Engineer: This site on the bacterial hydrogenase assembly protein HypC mixes exposed hydrophobic side chains with charged groups and open backbone. How does an antibody Fv cover the greasy parts without leaving polar groups unpaired?

Target: MCLGIPGKVIEIWEEAGTRMSTVEFGGTTKTVCLAYLPDMQVGEYTIVHAGFAITRLDEASANETLQMFADLGVLDDELAGEQPDRHETPGDMKRNSA

Starting Fv: VH: QVQLVQSGAEVKKPGSSVKVSCKASGGSIINEIISWVRQAPGQGLEWMGWILSIFGLINYAQKFQGRVIITADESSNTAYMELNSLKSEDTAVYYCAKHFIEEDDETGYDYPVALDIWGQGTMVTVSS VL: DIVLTQTPLSLPVSLGDQASISCRSSQSLLDSDGNTMLHWYLQKPGQSPKLLIYKVSNRFSGVPDRFSGSGSGTDFTLKISRVEAEDLGVYFCSQINLVLPTTFGAGTKLELK

Analyst: All structures and binding effects here come from a prediction model, not from laboratory tests. Numbering is sequential along each chain and follows no antibody scheme.

Engineer: Is heavy-chain Ser28→Ile/Asp110→Ser predicted to gain affinity?

Analyst: Yes, predicted affinity improves, and this becomes the working design. In CDR-H3, Ser110 keeps the hydrogen bonds to the backbone of target Ala50 and Gly51 but gives up aspartate's packing and hydrogen bond with target His49. A neutral residue may be cheaper to bury there. Position 28 in CDR-H1 has no lasting contact either way, though the step doesn't separate the changes.

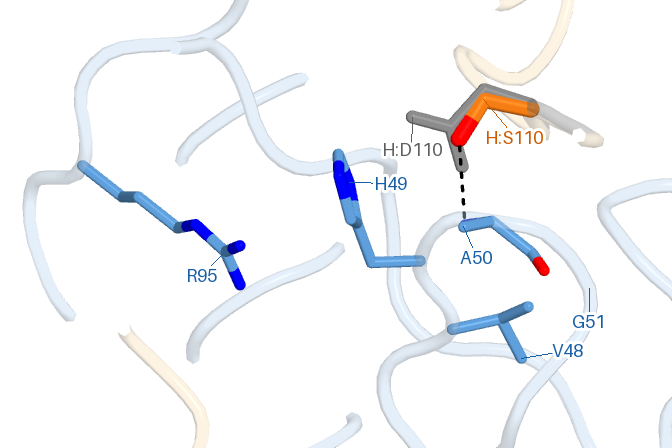
Heavy-chain Asp110→Ser, old side chain gray and new orange, with target His49, Ala50 and Gly51 in blue. In every panel, a dashed line is a polar contact in that particular model; the text counts only contacts that most of the models share.

Engineer: Is modelled binding lost with heavy-chain Gly108→Ser?

Analyst: Yes, it declines in the model, so glycine stays. This CDR-H3 glycine only grazes target Gly4. The serine variant has no reliable placement, so contacts can't explain the loss.

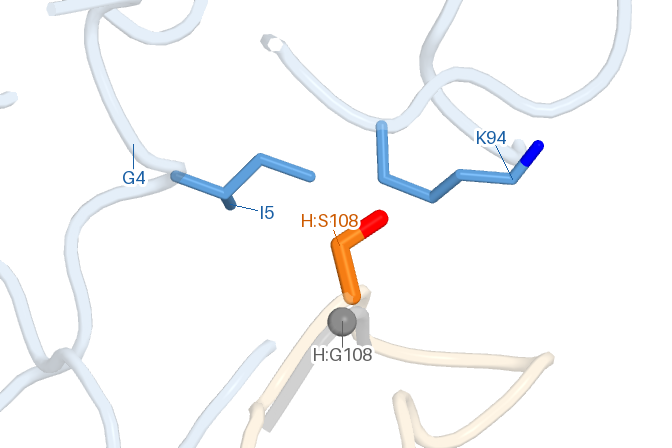
Heavy-chain Gly108→Ser with target Gly4 and Ile5.

Engineer: What happens with heavy-chain Asn59→Arg/Gly108→Ala?

Analyst: Computed affinity falls sharply, and neither change is kept. Beforehand, Asn59 in CDR-H2 brushes target Tyr36, and Gly108 brushes target Gly4. Afterwards the complex is too uncertain to interpret, and either change could be responsible.

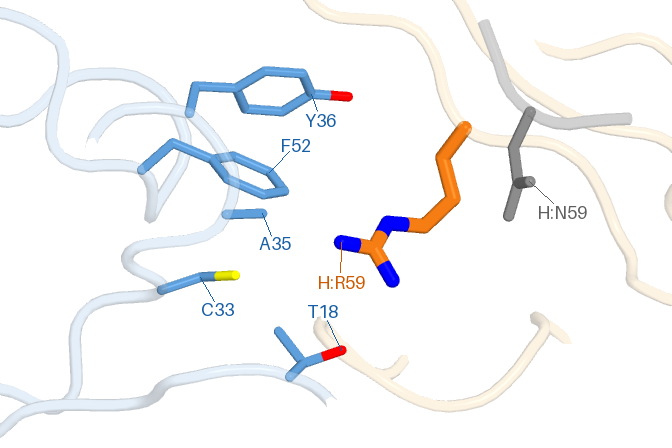
Heavy-chain Asn59→Arg with target Cys33, Tyr36 and Phe52.

Engineer: Assume heavy-chain Ser110→Trp/Tyr111→Leu. Is binding predicted to drop?

Analyst: Yes, it's predicted to drop steeply, and both are discarded. Ser110 bonds to the backbone of target Ala50 and Gly51, which its neighbour Tyr111 only skims. Tryptophan might crowd that close approach, but no dependable structure emerges, and the leucine may contribute.

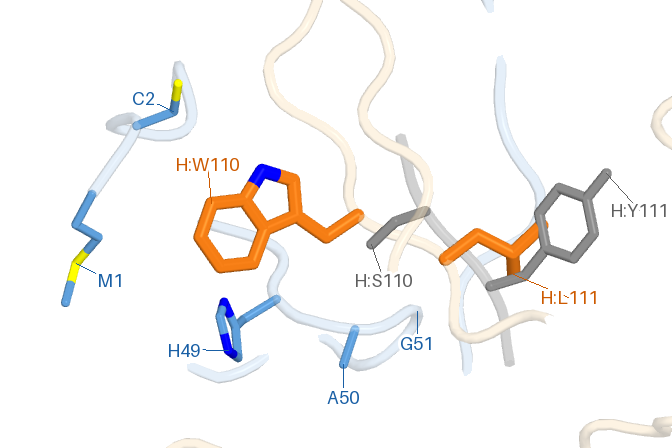
Heavy-chain Ser110→Trp/Tyr111→Leu with target His49, Ala50 and Gly51.

Engineer: Does heavy-chain Asn31→Glu/Leu57→Met bring a predicted gain?

Analyst: Yes, modelled affinity improves, and both join the working design. In CDR-H1, Glu31 rests against target Met1, which asparagine scarcely reached. In CDR-H2, Met57 covers target Tyr36 and Phe52, as leucine did. Glutamate's extra reach could help, as could methionine's flexible fit against aromatic rings.

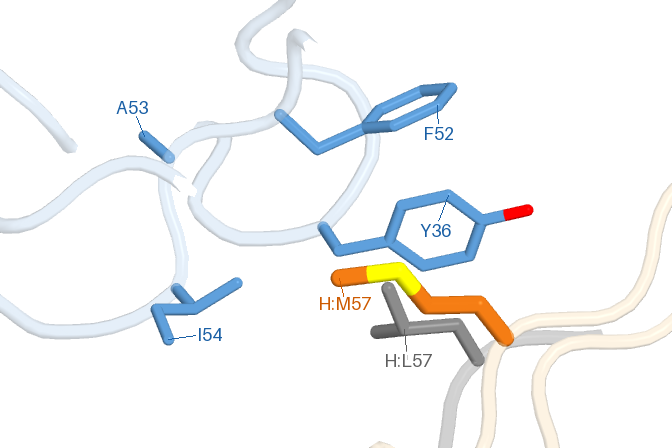
Heavy-chain Leu57→Met with target Tyr36, Phe52 and Ile54.

Engineer: Is computed binding lost with heavy-chain Asp104→Glu/Pro112→Glu plus light-chain Ser32→Gly?

Analyst: No, a gain is predicted, and all three carry forward. Heavy-chain Asp104 hardly reaches target Lys30 in the preceding design, whereas the longer Glu104 forms a salt bridge. Heavy-chain Glu112 trades proline's packing against target Ala50 for glancing contact with Ala50 and Phe52. Light-chain Gly32 loses serine's hydrogen bond to target Thr31, while light-chain Leu98 picks up target Cys33. The salt bridge plausibly helps, but its effect isn't isolated.

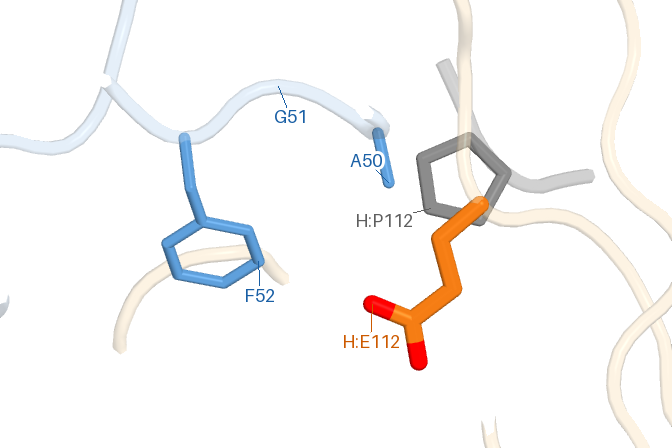
Heavy-chain Pro112→Glu with target Ala50, Gly51 and Phe52.

Engineer: What follows from heavy-chain Tyr109→Asn with light-chain Leu98→Tyr?

Analyst: Predicted affinity falls a long way, so neither stays. Heavy-chain Tyr109 lies against target Phe25, Lys30 and Val48 and hydrogen-bonds to the Thr31 backbone; asparagine retains only Phe25. In CDR-L3, Tyr98 keeps leucine's contacts with target Met20, Cys33, Gly51 and Phe52. That points toward the lost heavy-chain ring, without clearing the light-chain change.

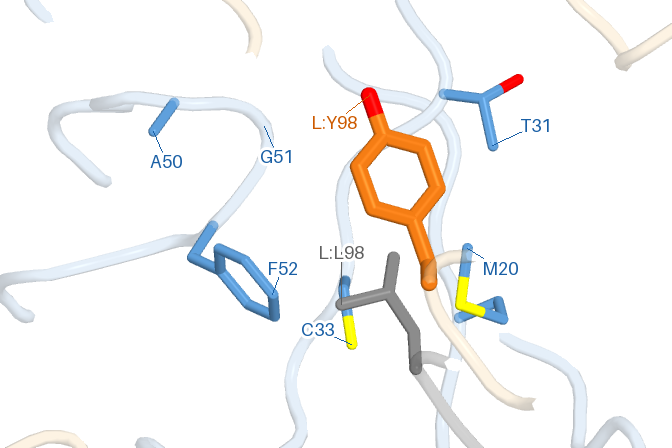
Light-chain Leu98→Tyr with target Met20, Cys33, Gly51 and Phe52.

Engineer: Suppose heavy-chain Gly108→Leu goes in. Is binding expected to drop?

Analyst: No, it's expected to stay about level, and the working design keeps glycine. Leucine settles against target Gly4 and Val74 as the Fv shifts. So this position can accept bulk, and simple crowding doesn't explain the serine result.

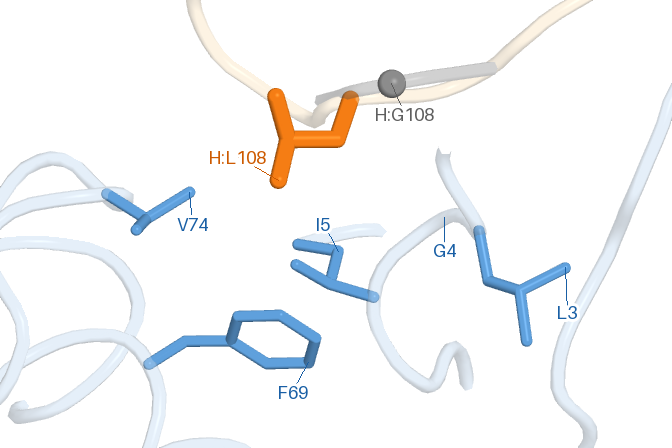
Heavy-chain Gly108→Leu with target Gly4, Ile5 and Val74.

Engineer: Is heavy-chain Ile58→Glu/Ser110→Tyr a gain in the model?

Analyst: No, it reduces predicted affinity and is set aside. Position 58 keeps its backbone hydrogen bond to target Tyr36. Tyr110 leans on target His49 but loses the bonds to Ala50 and Gly51. The Fv moves: heavy-chain Tyr109 leaves target Phe25, and light-chain Leu98 leaves target Met20 and Cys33, although light-chain Val99 gains target Cys33 and Phe52. The new ring may displace CDR-H3, with glutamate's share unknown.

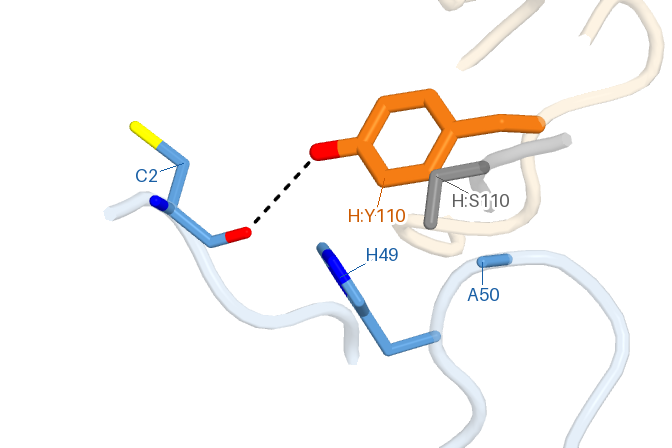
Heavy-chain Ser110→Tyr with target Cys2, His49 and Ala50.

Engineer: Does heavy-chain Asn59→Leu cost predicted binding?

Analyst: Yes, computed binding declines, so asparagine remains. Both side chains merely brush target Tyr36. Light-chain Leu98 loses target Met20, but the local contacts offer no clear cause.

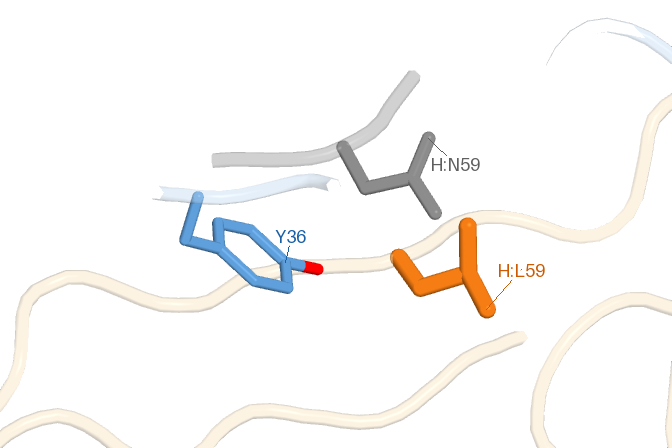
Heavy-chain Asn59→Leu with target Tyr36.

Engineer: What happens when heavy-chain Tyr109→Phe is introduced?

Analyst: Modelled affinity holds roughly steady, and tyrosine is retained. Phenylalanine loses the hydrogen bond to target Thr31, keeps Phe25, Lys30 and Val48, and adds Val32 and Gly51. The Fv repositions, and heavy-chain Ser110 loses its backbone pairing with target Ala50. The ring seems to matter more than the hydroxyl, with extra packing perhaps offsetting the lost bonds.

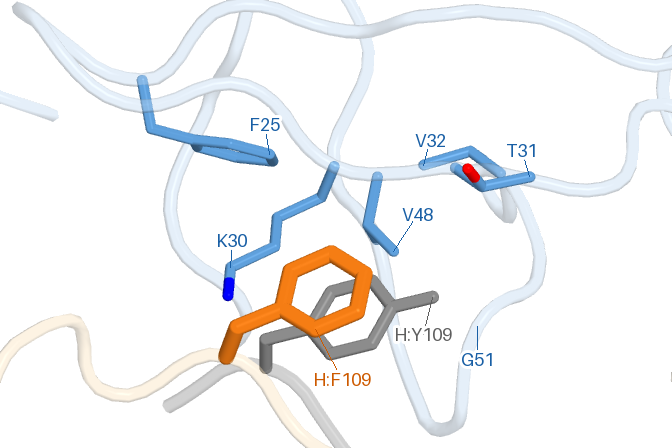
Heavy-chain Tyr109→Phe with target Phe25, Lys30, Thr31 and Val48.

Engineer: Assume heavy-chain Phe55→Val. Is a drop predicted?

Analyst: Yes, a large drop is predicted, so phenylalanine stays. Its ring reaches from CDR-H2 across target Met1, His49 and Ile54, while valine only just meets Ile54. Light-chain Val99 also loses target Glu15. Hydrophobicity alone appears insufficient: this patch probably needs the ring's reach and breadth.

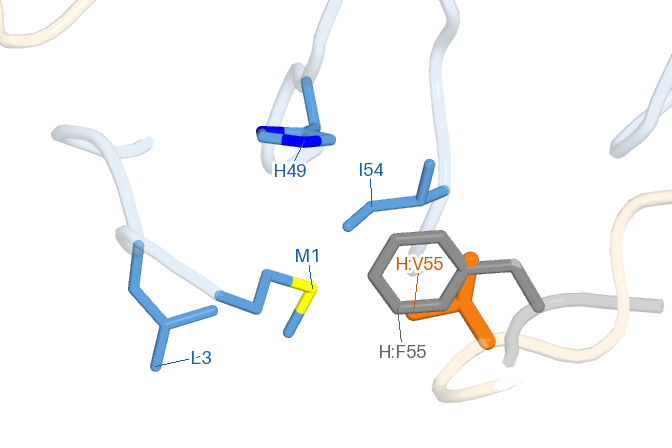
Heavy-chain Phe55→Val with target Met1, His49 and Ile54.

Engineer: Does light-chain Asp33→Gly raise computed affinity?

Analyst: No, it lowers predicted affinity and isn't kept. This CDR-L1 aspartate sits against target Lys30 and Thr31 and hydrogen-bonds to both the side chain and backbone of Thr31. Glycine holds no stable contact, and light-chain Leu98 and Val99 lose target Met20 and Glu15, respectively. The aspartate likely anchors this edge of the interface.

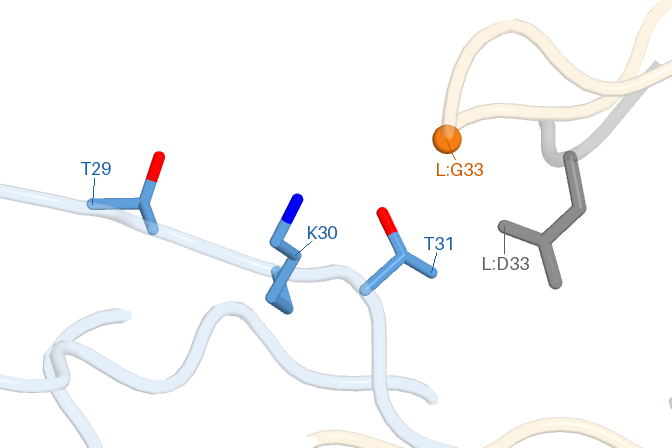
Light-chain Asp33→Gly with target Thr29, Lys30 and Thr31.

Engineer: Is predicted binding lost with heavy-chain Ile33→Tyr?

Analyst: Yes, modelled binding weakens, and isoleucine remains. In CDR-H1 it scarcely meets target Ala50, whereas tyrosine presses against Ala50 and Phe52. The contacts don't explain the decline; touching more of the target is no guarantee of improvement.

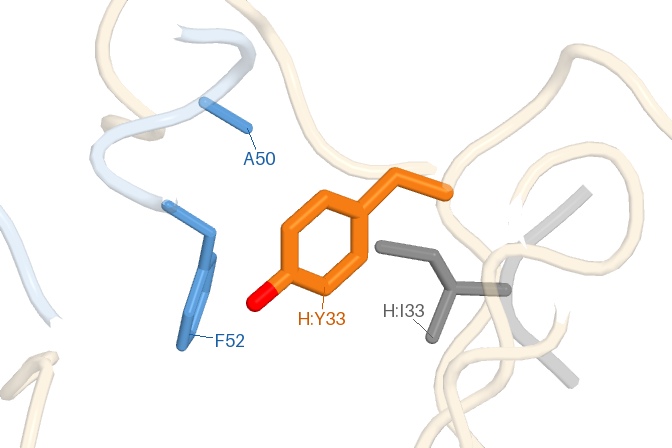
Heavy-chain Ile33→Tyr with target Ala50 and Phe52.

Engineer: What does heavy-chain Ser110→Phe with light-chain Asp33→Glu/Leu98→Lys do?

Analyst: Predicted affinity falls heavily, and none is adopted. Heavy-chain Phe110 meets target His49 and keeps the Gly51 backbone bond but loses those to Ala50. Heavy-chain Tyr109 swaps target Phe25 for Gly51. Light-chain Glu33 preserves aspartate's contacts, while light-chain Lys98 loses target Met20 and stays against Cys33, Gly51 and Phe52. Bulk at 110 and a charge on that nonpolar patch are both suspects.

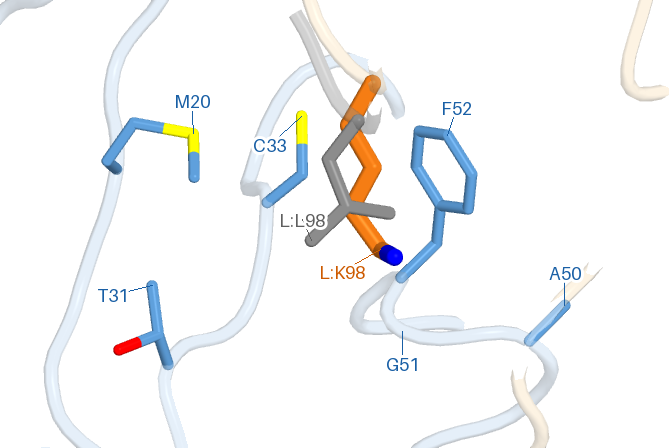
Light-chain Leu98→Lys with target Met20, Cys33, Gly51 and Phe52.

Engineer: Suppose light-chain Leu100→Tyr is introduced. Is binding predicted to drop?

Analyst: No, it's predicted to rise, and the change enters the working design. Leucine in CDR-L3 only grazes target Ala16, while tyrosine lies against it. The longer, flat side chain may close a gap, though the Fv also shifts, so the benefit needn't be wholly local.

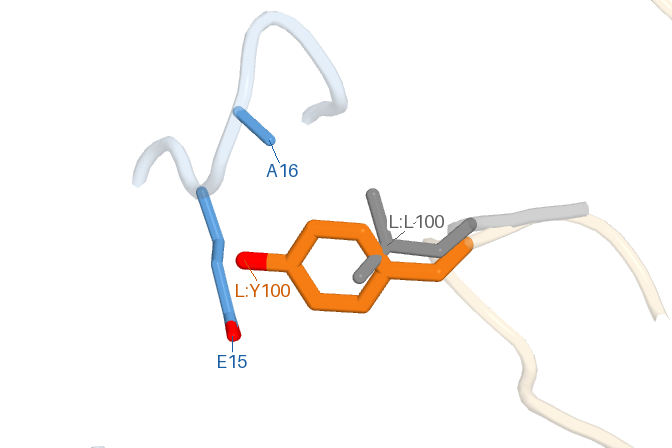
Light-chain Leu100→Tyr with target Glu15 and Ala16, the old binder overlaid on the new pose.

Engineer: Is heavy-chain Phe100→Met/Tyr109→Phe a predicted gain?

Analyst: No, computed affinity is essentially unchanged, and neither carries forward. Heavy-chain position 100 has no persistent target contact with either residue. Phe109 again loses the bond to target Thr31 and adds Val32. As the Fv resettles, heavy-chain Phe55 gains target Leu3, heavy-chain Thr107 loses target Phe25 and its backbone bond to Ile5, and heavy-chain Ser110 loses its backbone pairing with target Ala50. Packing may again compensate for hydrogen bonds.

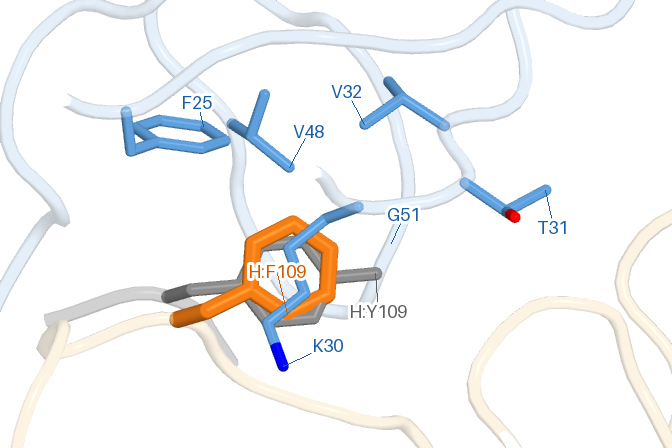
Heavy-chain Tyr109→Phe with target Phe25, Thr31, Val32 and Val48, the old binder overlaid on the new pose.

Engineer: Is modelled binding lost with heavy-chain Asp105→Glu plus light-chain Tyr54→Ser?

Analyst: No, it's predicted to be about preserved, and the working design stands. Heavy-chain Glu105 gives up aspartate's contact with target His87, and the Fv moves. Light-chain position 54, in the framework, has no regular contact before or after. The His87 contact therefore looks dispensable.

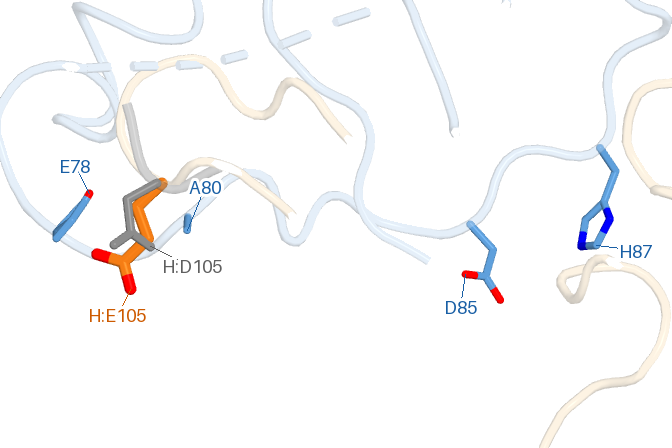
Heavy-chain Asp105→Glu with target Asp85 and His87.

Engineer: Which design comes out best overall?

Analyst: The one carrying heavy-chain Ser28→Ile/Asn31→Glu/Leu57→Met/Asp104→Glu/Asp110→Ser/Pro112→Glu and light-chain Ser32→Gly/Leu100→Tyr. Its predicted binding is far better than the starting Fv's, and its interface is modelled with confidence.

Final Fv: VH: QVQLVQSGAEVKKPGSSVKVSCKASGGIIIEEIISWVRQAPGQGLEWMGWILSIFGMINYAQKFQGRVIITADESSNTAYMELNSLKSEDTAVYYCAKHFIEEEDETGYSYEVALDIWGQGTMVTVSS VL: DIVLTQTPLSLPVSLGDQASISCRSSQSLLDGDGNTMLHWYLQKPGQSPKLLIYKVSNRFSGVPDRFSGSGSGTDFTLKISRVEAEDLGVYFCSQINLVYPTTFGAGTKLELK

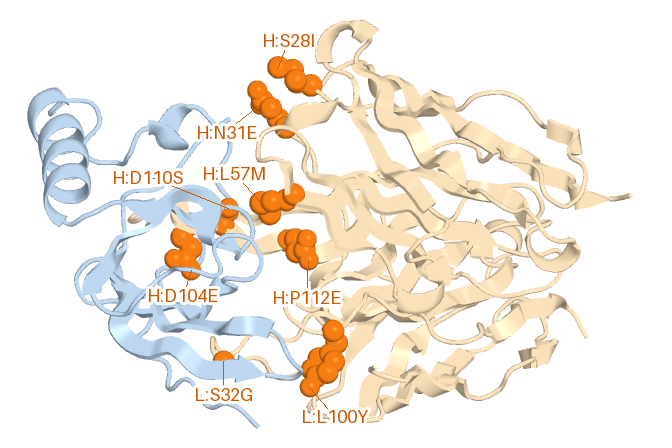
The whole final complex, with the target pale blue, the binder pale orange and side chains that differ from the start as orange spheres.

Engineer: So what does this target want from a binder?

Analyst: The predictions favor aromatic rings at heavy-chain 55, over target Met1, His49 and Ile54, and at heavy-chain 109, where tyrosine or phenylalanine covers target Phe25, Lys30 and Val48. They favor tyrosine at light-chain 100, beside target Ala16, and a carboxylate at light-chain 33, bonding to target Thr31. Hydrophobic heavy-chain Trp50 and Met57 and light-chain Leu98 surround target Phe52.

With less certainty, since these changes come in combinations, they favor a small residue at heavy-chain 110, pairing with the backbone of target Ala50 and Gly51, and glutamate at heavy-chain 104, reaching target Lys30. Combined steps also argue against aromatics at heavy-chain 110, asparagine at heavy-chain 109, and lysine or tyrosine at light-chain 98. Single changes argue against shrinking heavy-chain Phe55 or stripping light-chain Asp33, and against treating lightly touching positions as free: heavy-chain Tyr33, Leu59 and Ser108 each lower predicted affinity.